The chemical problem at this site is how to cover the side of a set of helices where greasy side chains lie among serines and charged residues. A binder has to bury the former without stranding the latter away from water. The target is a DUF3572 family protein from Sphingomonas, possibly a single domain of it, and the binder is a 120-residue nanobody. All structures and outcomes here are computed predictions, and none has been tested by experiment.

Target sequence: MPVTTPTDAVSLGLIALATAVSDERRARRFLNLTGIGTEELRARAADPAILAALIRFLEAFEPDLVEVAGEIGVKPDELVAARRALEEAEQQ

Starting nanobody: EVQLVESGGGLVQPGGSLRLSCTTSTSISDFILLGWYRQAPGKQRELVASITLNGSTLYADSMKGRFTISRDNARNTVFLEMNNLTTEDTAVYYCNAKSWSSEGVVDSYWGQGTQVTVSS

A model of the two together, with the target as the first chain:
Amino acid sequence: MPVTTPTDAVSLGLIALATAVSDERRARRFLNLTGIGTEELRARAADPAILAALIRFLEAFEPDLVEVAGEIGVKPDELVAARRALEEAEQQ
Amino acid sequence: EVQLVESGGGLVQPGGSLRLSCTTSTSISDFILLGWYRQAPGKQRELVASITLNGSTLYADSMKGRFTISRDNARNTVFLEMNNLTTEDTAVYYCNAKSWSSEGVVDSYWGQGTQVTVSS
Repeated sequence: MPVTTPTDAVSLGLIALATAVSDERRARRFLNLTGIGTEELRARAADPAILAALIRFLEAFEPDLVEVAGEIGVKPDELVAARRALEEAEQQ
Repeated sequence: EVQLVESGGGLVQPGGSLRLSCTTSTSISDFILLGWYRQAPGKQRELVASITLNGSTLYADSMKGRFTISRDNARNTVFLEMNNLTTEDTAVYYCNAKSWSSEGVVDSYWGQGTQVTVSS
């Protein structure tokens, strides 16, 4: 079993972000819920806080979590594990 | 305009191998994510493999160990090496690229697909 590091979690988080926000309606809901603008998202896309917020947004709507996980070829539990690792990196 | 052109598909016997190529009309270093998807008749399109601009890769569980995604930035090309093919791998394979959008958040681009047929 591979050990998930913060770098691995950032990579998976970036893939999840790009996949999730390719759906325009989901992207708009995410930005509206978080108050993040598109320019801030681009500037901070690799920021653990942003990536964790994205995955939490997916966790809040299980169908979205399952759909995005399936699109990128991982189990939903792997996204949840990545979110936990991202939040740990955020705490420093 | 971004264009993606797939090649390398064809007919192969079970156990065989193929290498798919996808050439982009712009620098592939401009994309945050590149990937291969496939769609078999009567099935939904599914991810095969993806690769980030920094080289991190992800594979669908059923593809692990048999398929390899890679990129050659100098040739603006992403590859999918497929080994130990079975009839279950018969599908149209599509290249996908995602970039930051000037109008939305992320733009997604698709190629026209290349047919892979695995048959005795």

Numbering runs sequentially along each chain rather than following an antibody scheme. In the starting model, the nanobody's Leu33 (CDR1) and Leu58 (CDR2) rest on target Ile15, and its Ser56 hydrogen-bonds to target Ser11. From CDR3, Trp100 lies against target Arg42 and Ala45, while Val105 and Val106 meet target Val21. Each trial mutates the parent sequence, meaning the best nanobody so far, and is judged against it.

## Trial 1: Leu58 and Ser102

If you make Leu58→Phe and Ser102→Leu in this binder, predicted binding stays put. In CDR2, the phenyl ring keeps the leucine's contact with target Ile15 and reaches target Leu12 and Val74 too. Position 102 in CDR3 only grazes target Arg42 with either side chain. The broader nonpolar contact brings no net gain, and the parent sequence stays.

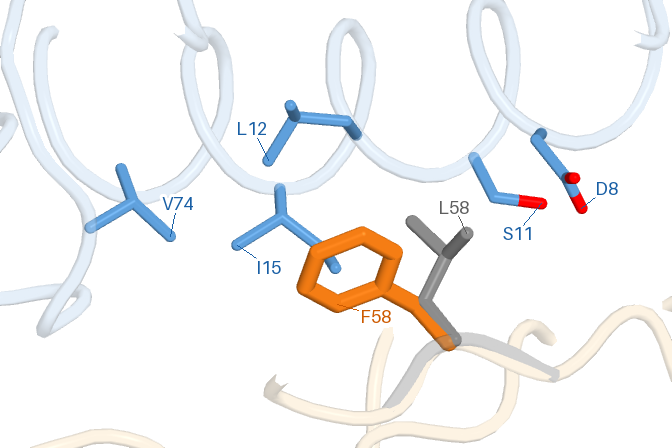
Leu58→Phe near target Leu12, Ile15 and Val74, with the old binder laid onto the new pose, the old side chain gray, the new one orange and target residues blue. Throughout, dashed lines are the polar contacts of just the one model drawn; the text goes by what most predictions agree on, which may be fewer bonds.

## Trial 2: Val106

Here's the takeaway for Val106→Asp: predicted binding deteriorates sharply. This CDR3 valine sits against target Val21, and with aspartate the model cannot place the nanobody reliably. A carboxylate is probably too costly to strip of water against a hydrocarbon surface. Valine stays.

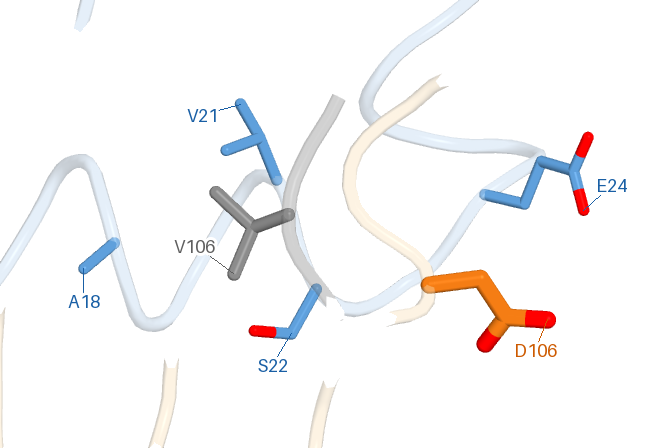
Val106→Asp near target Ala18, Val21, Ser22 and Glu24, with the variant laid onto the earlier design's pose.

## Trial 3: Trp100

If I had to sum up the prediction for Trp100→Tyr in a word, it'd be worse. The indole lies against target Arg42 and Ala45, whereas the tyrosine variant has no dependable docking geometry. Aromatic character alone is evidently not enough here, and the mutation is dropped.

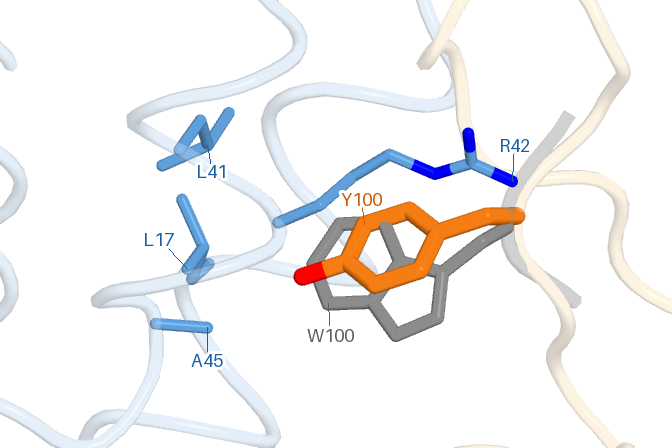
Trp100→Tyr beside target Leu41, Arg42 and Ala45.

## Trial 4: Leu33 and Gly104

Here Leu33→Tyr and Gly104→Asp are examined together, and modelled binding is essentially unaffected. Tyrosine extends the CDR1 contact from target Ile15 to Ala18. In CDR3, the glycine brushes target Thr38 and Arg42, while the aspartate brings its negative charge close to target Glu24. Added packing and repulsion may be cancelling out. The pair is not kept.

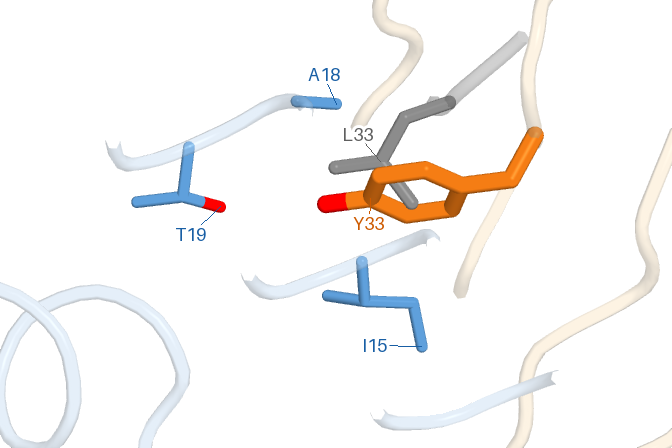
Leu33→Tyr beside target Ile15, Ala18 and Thr19.

## Trial 5: Asn54 and Leu58

The variant with Asn54→Tyr and Leu58→Asp, both in CDR2, is predicted to be a weaker binder than the parent sequence. Asn54 has no consistent contact to lose, but Leu58 covers target Ile15, and the variant's placement becomes uncertain. I suspect the charge on that nonpolar patch, though the tyrosine could contribute. Both are discarded.

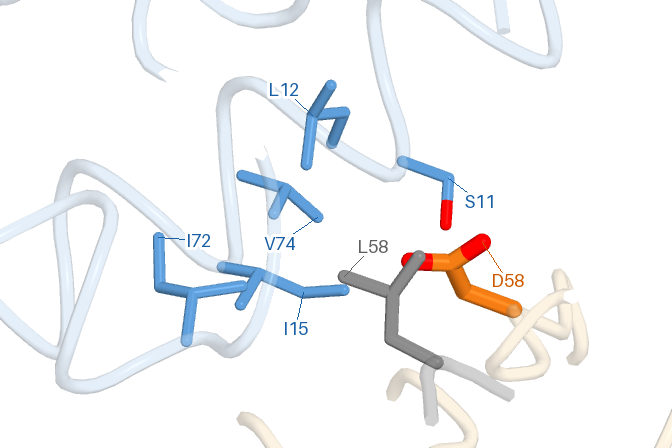
Leu58→Asp near target Leu12, Ile15, Ile72 and Val74.

## Trial 6: Tyr59 and Gly104

With the parent sequence as the baseline, Tyr59→Phe plus Gly104→Leu leaves predicted affinity about level. Position 59 in CDR2 stays out of the interface, while Leu104 settles against target Ala27, Leu31 and Thr38.

The nanobody also shifts. Its Thr52 meets target Ser11, and Glu103 and Val106 gain backbone hydrogen bonds to target Arg42 and Ser22, respectively. However, Trp100 leaves target Ala45 and Val105 leaves target Ala27. This looks like an even trade, and the parent sequence stands.

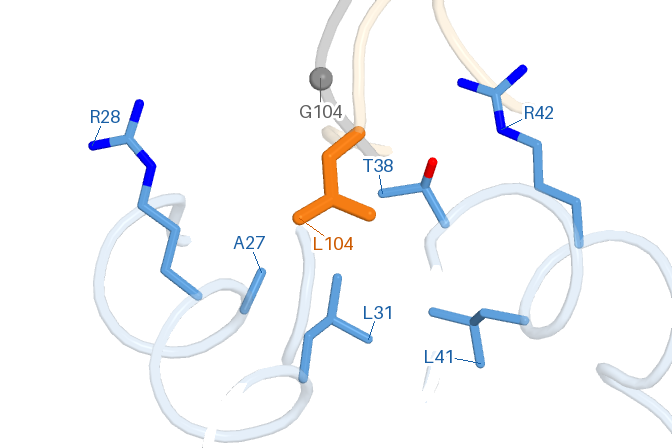
Gly104→Leu among target Ala27, Leu31, Thr38 and Arg42.

## Trial 7: Asn54 and Trp100

If you make Asn54→Thr and Trp100→Glu, predicted binding drops steeply. The model finds no convincing arrangement for the complex. Glutamate might seem a natural partner for target Arg42, but it removes the nonpolar surface that tryptophan lays against that residue and Ala45. That is the likelier cause, since Asn54 has no regular partner, although the mutations are not separated. Neither is kept.

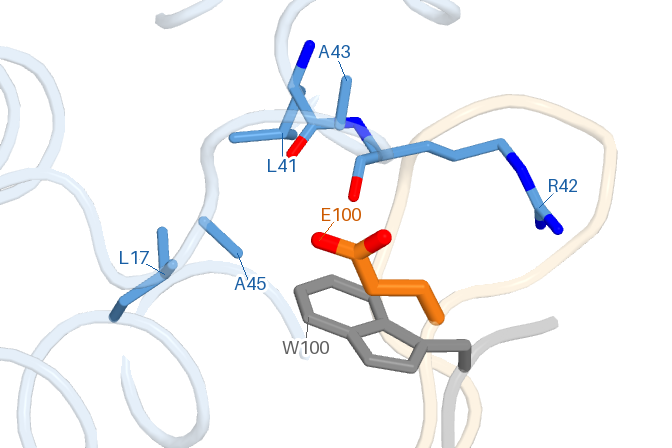
Trp100→Glu near target Leu41, Arg42 and Ala45.

## Trial 8: Thr52

The takeaway for Thr52→Met is that predicted binding holds steady. The CDR2 threonine makes no lasting contact in this parent, and the longer, flexible methionine reaches target Ser11, Leu14 and Ile15. The new contacts do not translate into an advantage, so threonine remains.

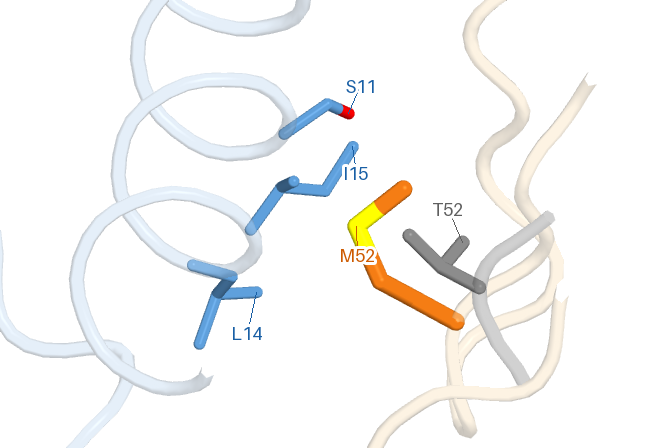
Thr52→Met beside target Ser11, Leu14 and Ile15.

## Trial 9: Leu33

In a word, the prediction for Leu33→Tyr on its own is better. Both side chains lie on target Ile15, so the contacts do not explain the gain, though the ring may cover it more fully. The comparison with trial 4 suggests that Asp104, near target Glu24, masks a benefit there. Tyr33 enters the parent sequence.

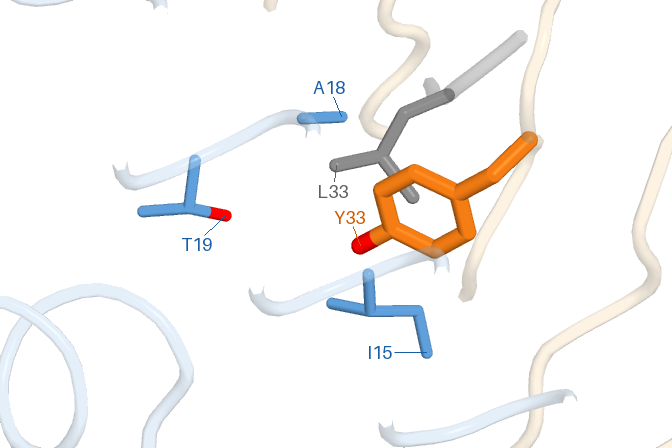
Leu33→Tyr with target Ile15, Ala18 and Thr19.

## Trial 10: Leu58 and Val105

Here Leu58→Asn and Val105→Asp are examined, and computed binding is greatly diminished. In this parent, Leu58 rests on target Leu12, and Val105 on target Val21 and Ala27. With both replaced, the model has no trustworthy pose. Polar groups probably suit these greasy surfaces poorly, and target Glu24 could repel the aspartate, but the blame cannot be divided. The pair is rejected.

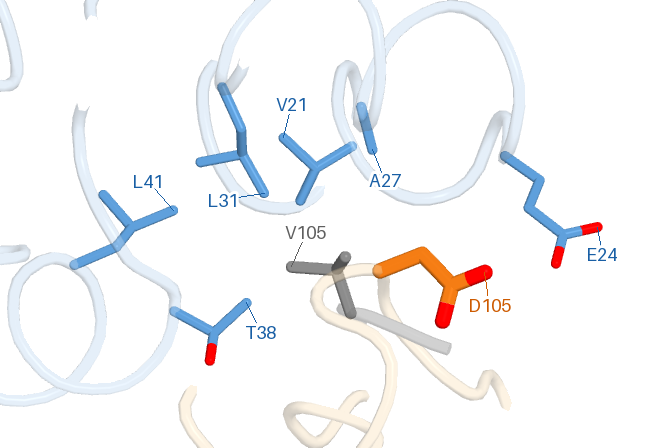
Val105→Asp near target Val21, Glu24 and Ala27.

## Trial 11: Ser56 and Ser108

Built from the parent sequence, the variant with Ser56→Gly and Ser108→Thr is the stronger predicted binder. By now Ser56 only skims target Thr7 and Ser11, and glycine keeps a light touch on Ser11. In CDR3, Thr108 turns a marginal contact with target Ser22 into a hydrogen bond, and the nanobody's Lys98 bonds to that serine as well. These bonds could explain the gain, as could glycine's backbone freedom. Both mutations are carried forward.

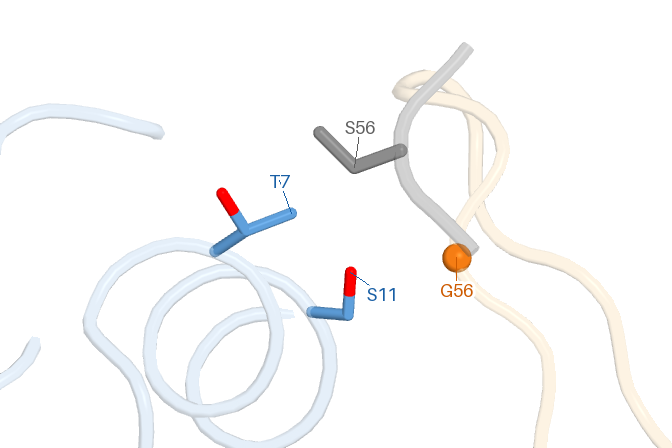
Ser56→Gly beside target Thr7 and Ser11.

## Trial 12: Tyr33

Against the parent sequence, Tyr33→Trp lowers predicted affinity. Tyrosine now spans target Ile15 and Ala18, whereas tryptophan holds only Ile15. The larger ring system may be awkward to seat against this helix, and tyrosine is retained.

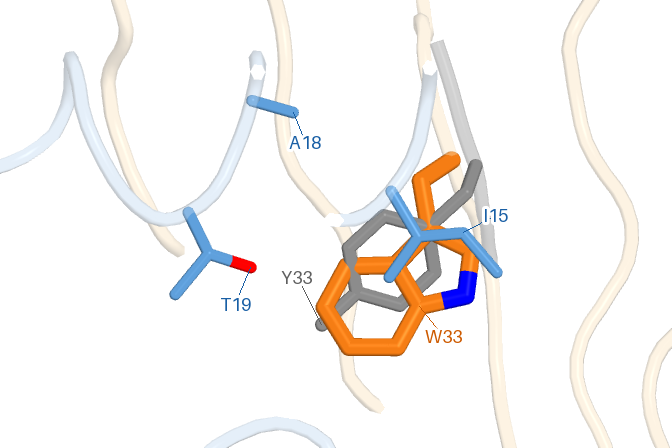
Tyr33→Trp beside target Ile15, Ala18 and Thr19.

## Trial 13: Asn54 and Val105

Make Asn54→Ile and Val105→Leu, and modelled binding stays about where it is. Isoleucine firms up a glancing contact with target Val10 and Leu14. Leucine, though, sits more loosely on target Val21 and Ala27 than valine does, and the nanobody's Thr108 loses its bond to target Ser22. A gain in CDR2 may offset a loss in CDR3. The parent sequence is unchanged.

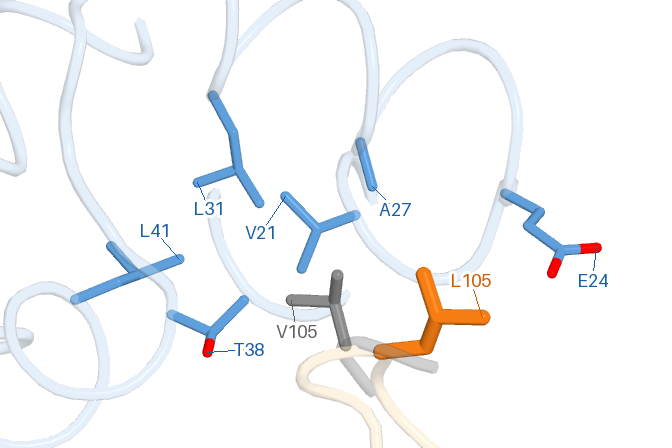
Val105→Leu near target Val21, Glu24 and Ala27.

## Trial 14: Ile32 and Leu53

For Ile32→Pro with Leu53→Ile, the takeaway is little change in predicted binding. Proline in CDR1 keeps target Ala18 but gives up Leu14, and the CDR2 isoleucine also loosens its hold on Leu14. The nanobody's Tyr33, Lys98 and Trp100 lose contacts with target Ala18, Ser22 and Leu41, respectively. A new salt bridge from its Asp30 to target Arg42 may compensate. Neither mutation is adopted.

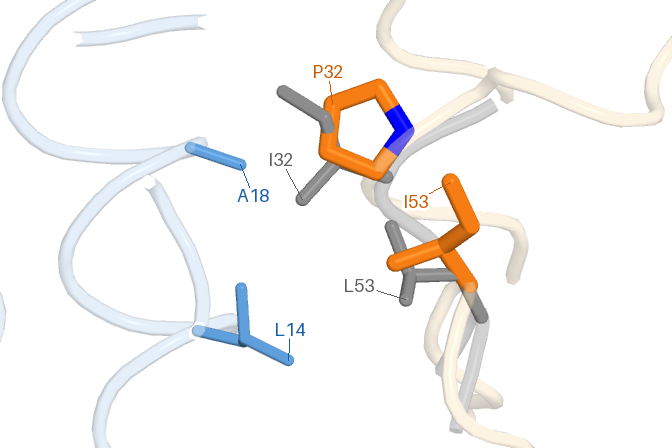
Ile32→Pro and Leu53→Ile beside target Leu14 and Ala18.

## Trial 15: Leu34

My one-word summary of the prediction for Leu34→Met is neutral. Neither side chain at this CDR1 position engages the target consistently, so exchanging similar hydrophobic residues plausibly matters little. Leucine stays.

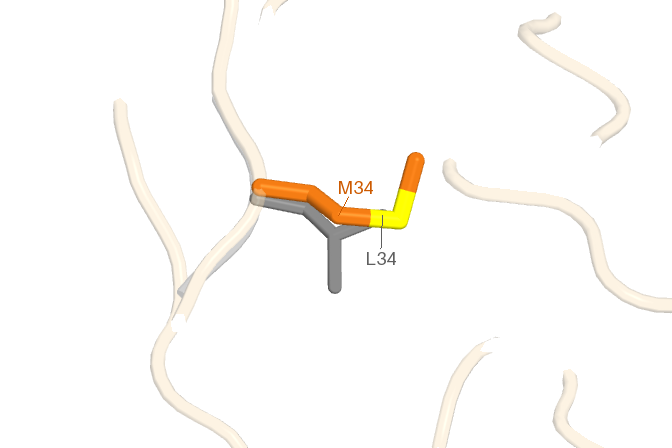
Leu34→Met, with no target residue close enough to be drawn.

## Trial 16: Leu53 and Trp100

Here Leu53→Val and Trp100→Val are examined, and predicted binding is enhanced. Val53 still touches target Leu14, and Val100 keeps target Leu41 and Arg42 while giving up Ala45.

The nanobody repositions, bringing Ile32 onto target Leu17 and moving Val105 from target Val21 to Glu24. Its Val106 forms a backbone-to-backbone hydrogen bond with target Val21, while Lys98 lets go of target Thr19 and Ser22. Compact nonpolar side chains may permit a closer fit, which neither tyrosine nor glutamate at 100 would offer. Both valines are kept, and neither can be credited alone.

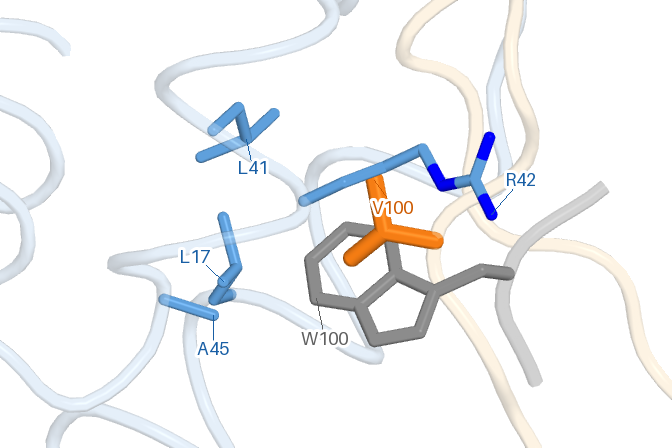
Trp100→Val beside target Leu17, Leu41, Arg42 and Ala45.

## Trial 17: Tyr33

The Tyr33→Val variant is expected to bind more strongly than its parent. Valine retains target Ile15 and loses Ala18, so extra contact is not the explanation. Since tyrosine outdoes leucine earlier, smaller is not simply better here. A short, branched side chain may suit the shifted pose in particular. Val33 joins the parent sequence.

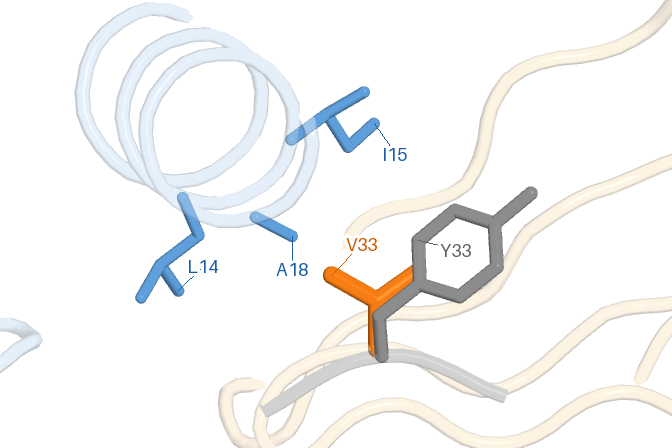
Tyr33→Val beside target Leu14, Ile15 and Ala18.

## Trial 18: Gly104

With the parent sequence as the baseline, Gly104→Leu greatly lowers predicted affinity. Glycine lies lightly against target Ala27, Leu31, Thr38 and Leu41, but leucine ends up merely brushing Glu24. The nanobody's Val105 moves from that glutamate back to target Val21 and Ala27. Farther off, Ile32 loses target Leu14, and Thr52 loses a hydrogen bond to target Ser11.

The same leucine is accommodated in trial 6, so I infer that the current pose leaves it no room. Glycine stays.

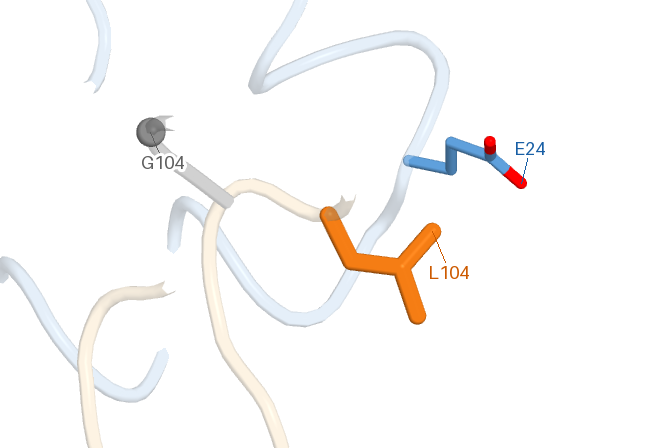
Gly104→Leu near target Glu24, with the old binder laid onto the new pose.

## Trial 19: Thr52

If you make Thr52→Ile, predicted binding goes down. Threonine now nestles against target Ser11, Leu14 and Ile15 and hydrogen-bonds to Ser11. Isoleucine keeps the packing and adds target Val10, but cannot make that bond. The nanobody's Val33 and Ser50 pick up target Leu14 and Ile15, respectively, while Ser102 loses its backbone bond to target Thr38.

The extra packing apparently does not repay the lost bonds. Methionine's neutral result in trial 8 fits, because threonine has no such bond to lose in that parent. Thr52 is retained.

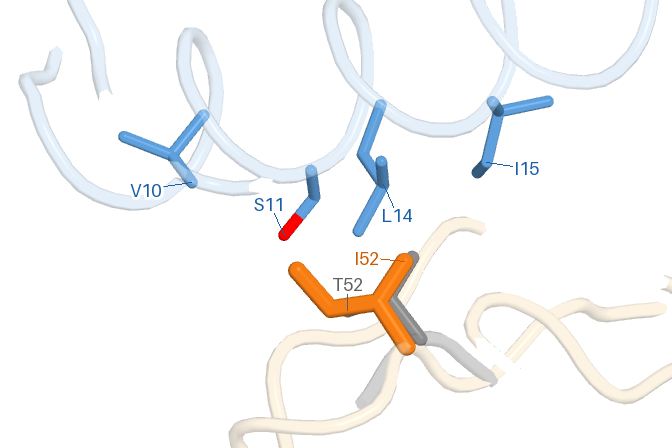
Thr52→Ile among target Val10, Ser11, Leu14 and Ile15.

## What this target wants

The best design is the one from trial 17, carrying Leu33→Val, Leu53→Val, Ser56→Gly, Trp100→Val and Ser108→Thr. It is predicted to bind far better than the starting nanobody, and its interface is modelled with confidence.

Final nanobody: EVQLVESGGGLVQPGGSLRLSCTTSTSISDFIVLGWYRQAPGKQRELVASITVNGGTLYADSMKGRFTISRDNARNTVFLEMNNLTTEDTAVYYCNAKSVSSEGVVDTYWGQGTQVTVSS

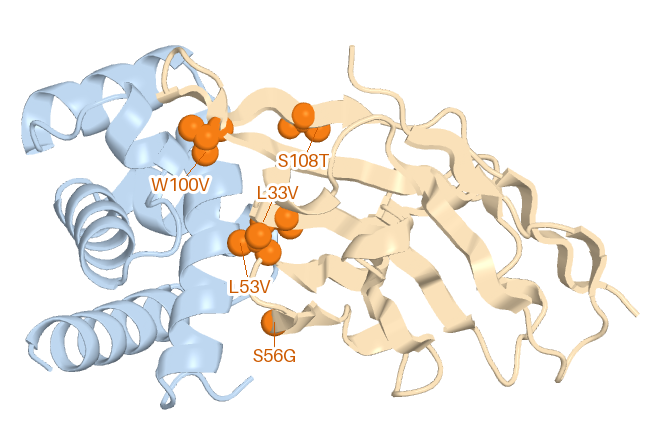
The whole final complex, with the target pale blue, the binder pale orange and side chains that differ from the start shown as orange spheres.

The predictions favor modestly sized nonpolar side chains over the target's greasy patches. The nanobody's Ile32 covers target Leu14 and Ala18, Val33 and Leu58 share target Ile15, and Val100 meets target Leu41 and Arg42. Its Val106 lies on target Ala18 and Val21, with Lys98 also against Ala18 and Val105 against target Glu24.

They also favor a few well-placed hydrogen bonds. The nanobody's Thr52 and Asn54 both bond to target Ser11, and a small hydroxyl-bearing residue suits position 52. Backbone bonds link its Val100, Ser102 and Val106 to target Arg42, Thr38 and Val21, respectively, and this CDR3 arrangement appears to need glycine at 104.

The predictions disfavor aspartate at 106 and, less certainly because the mutations come in pairs, acidic or polar replacements at 58 and 105 and acidic ones at 100 and 104. They also argue against tryptophan at 33 and tyrosine at 100. Added bulk often makes new contacts without improving predicted binding, and a side chain that fits one pose may not fit the next.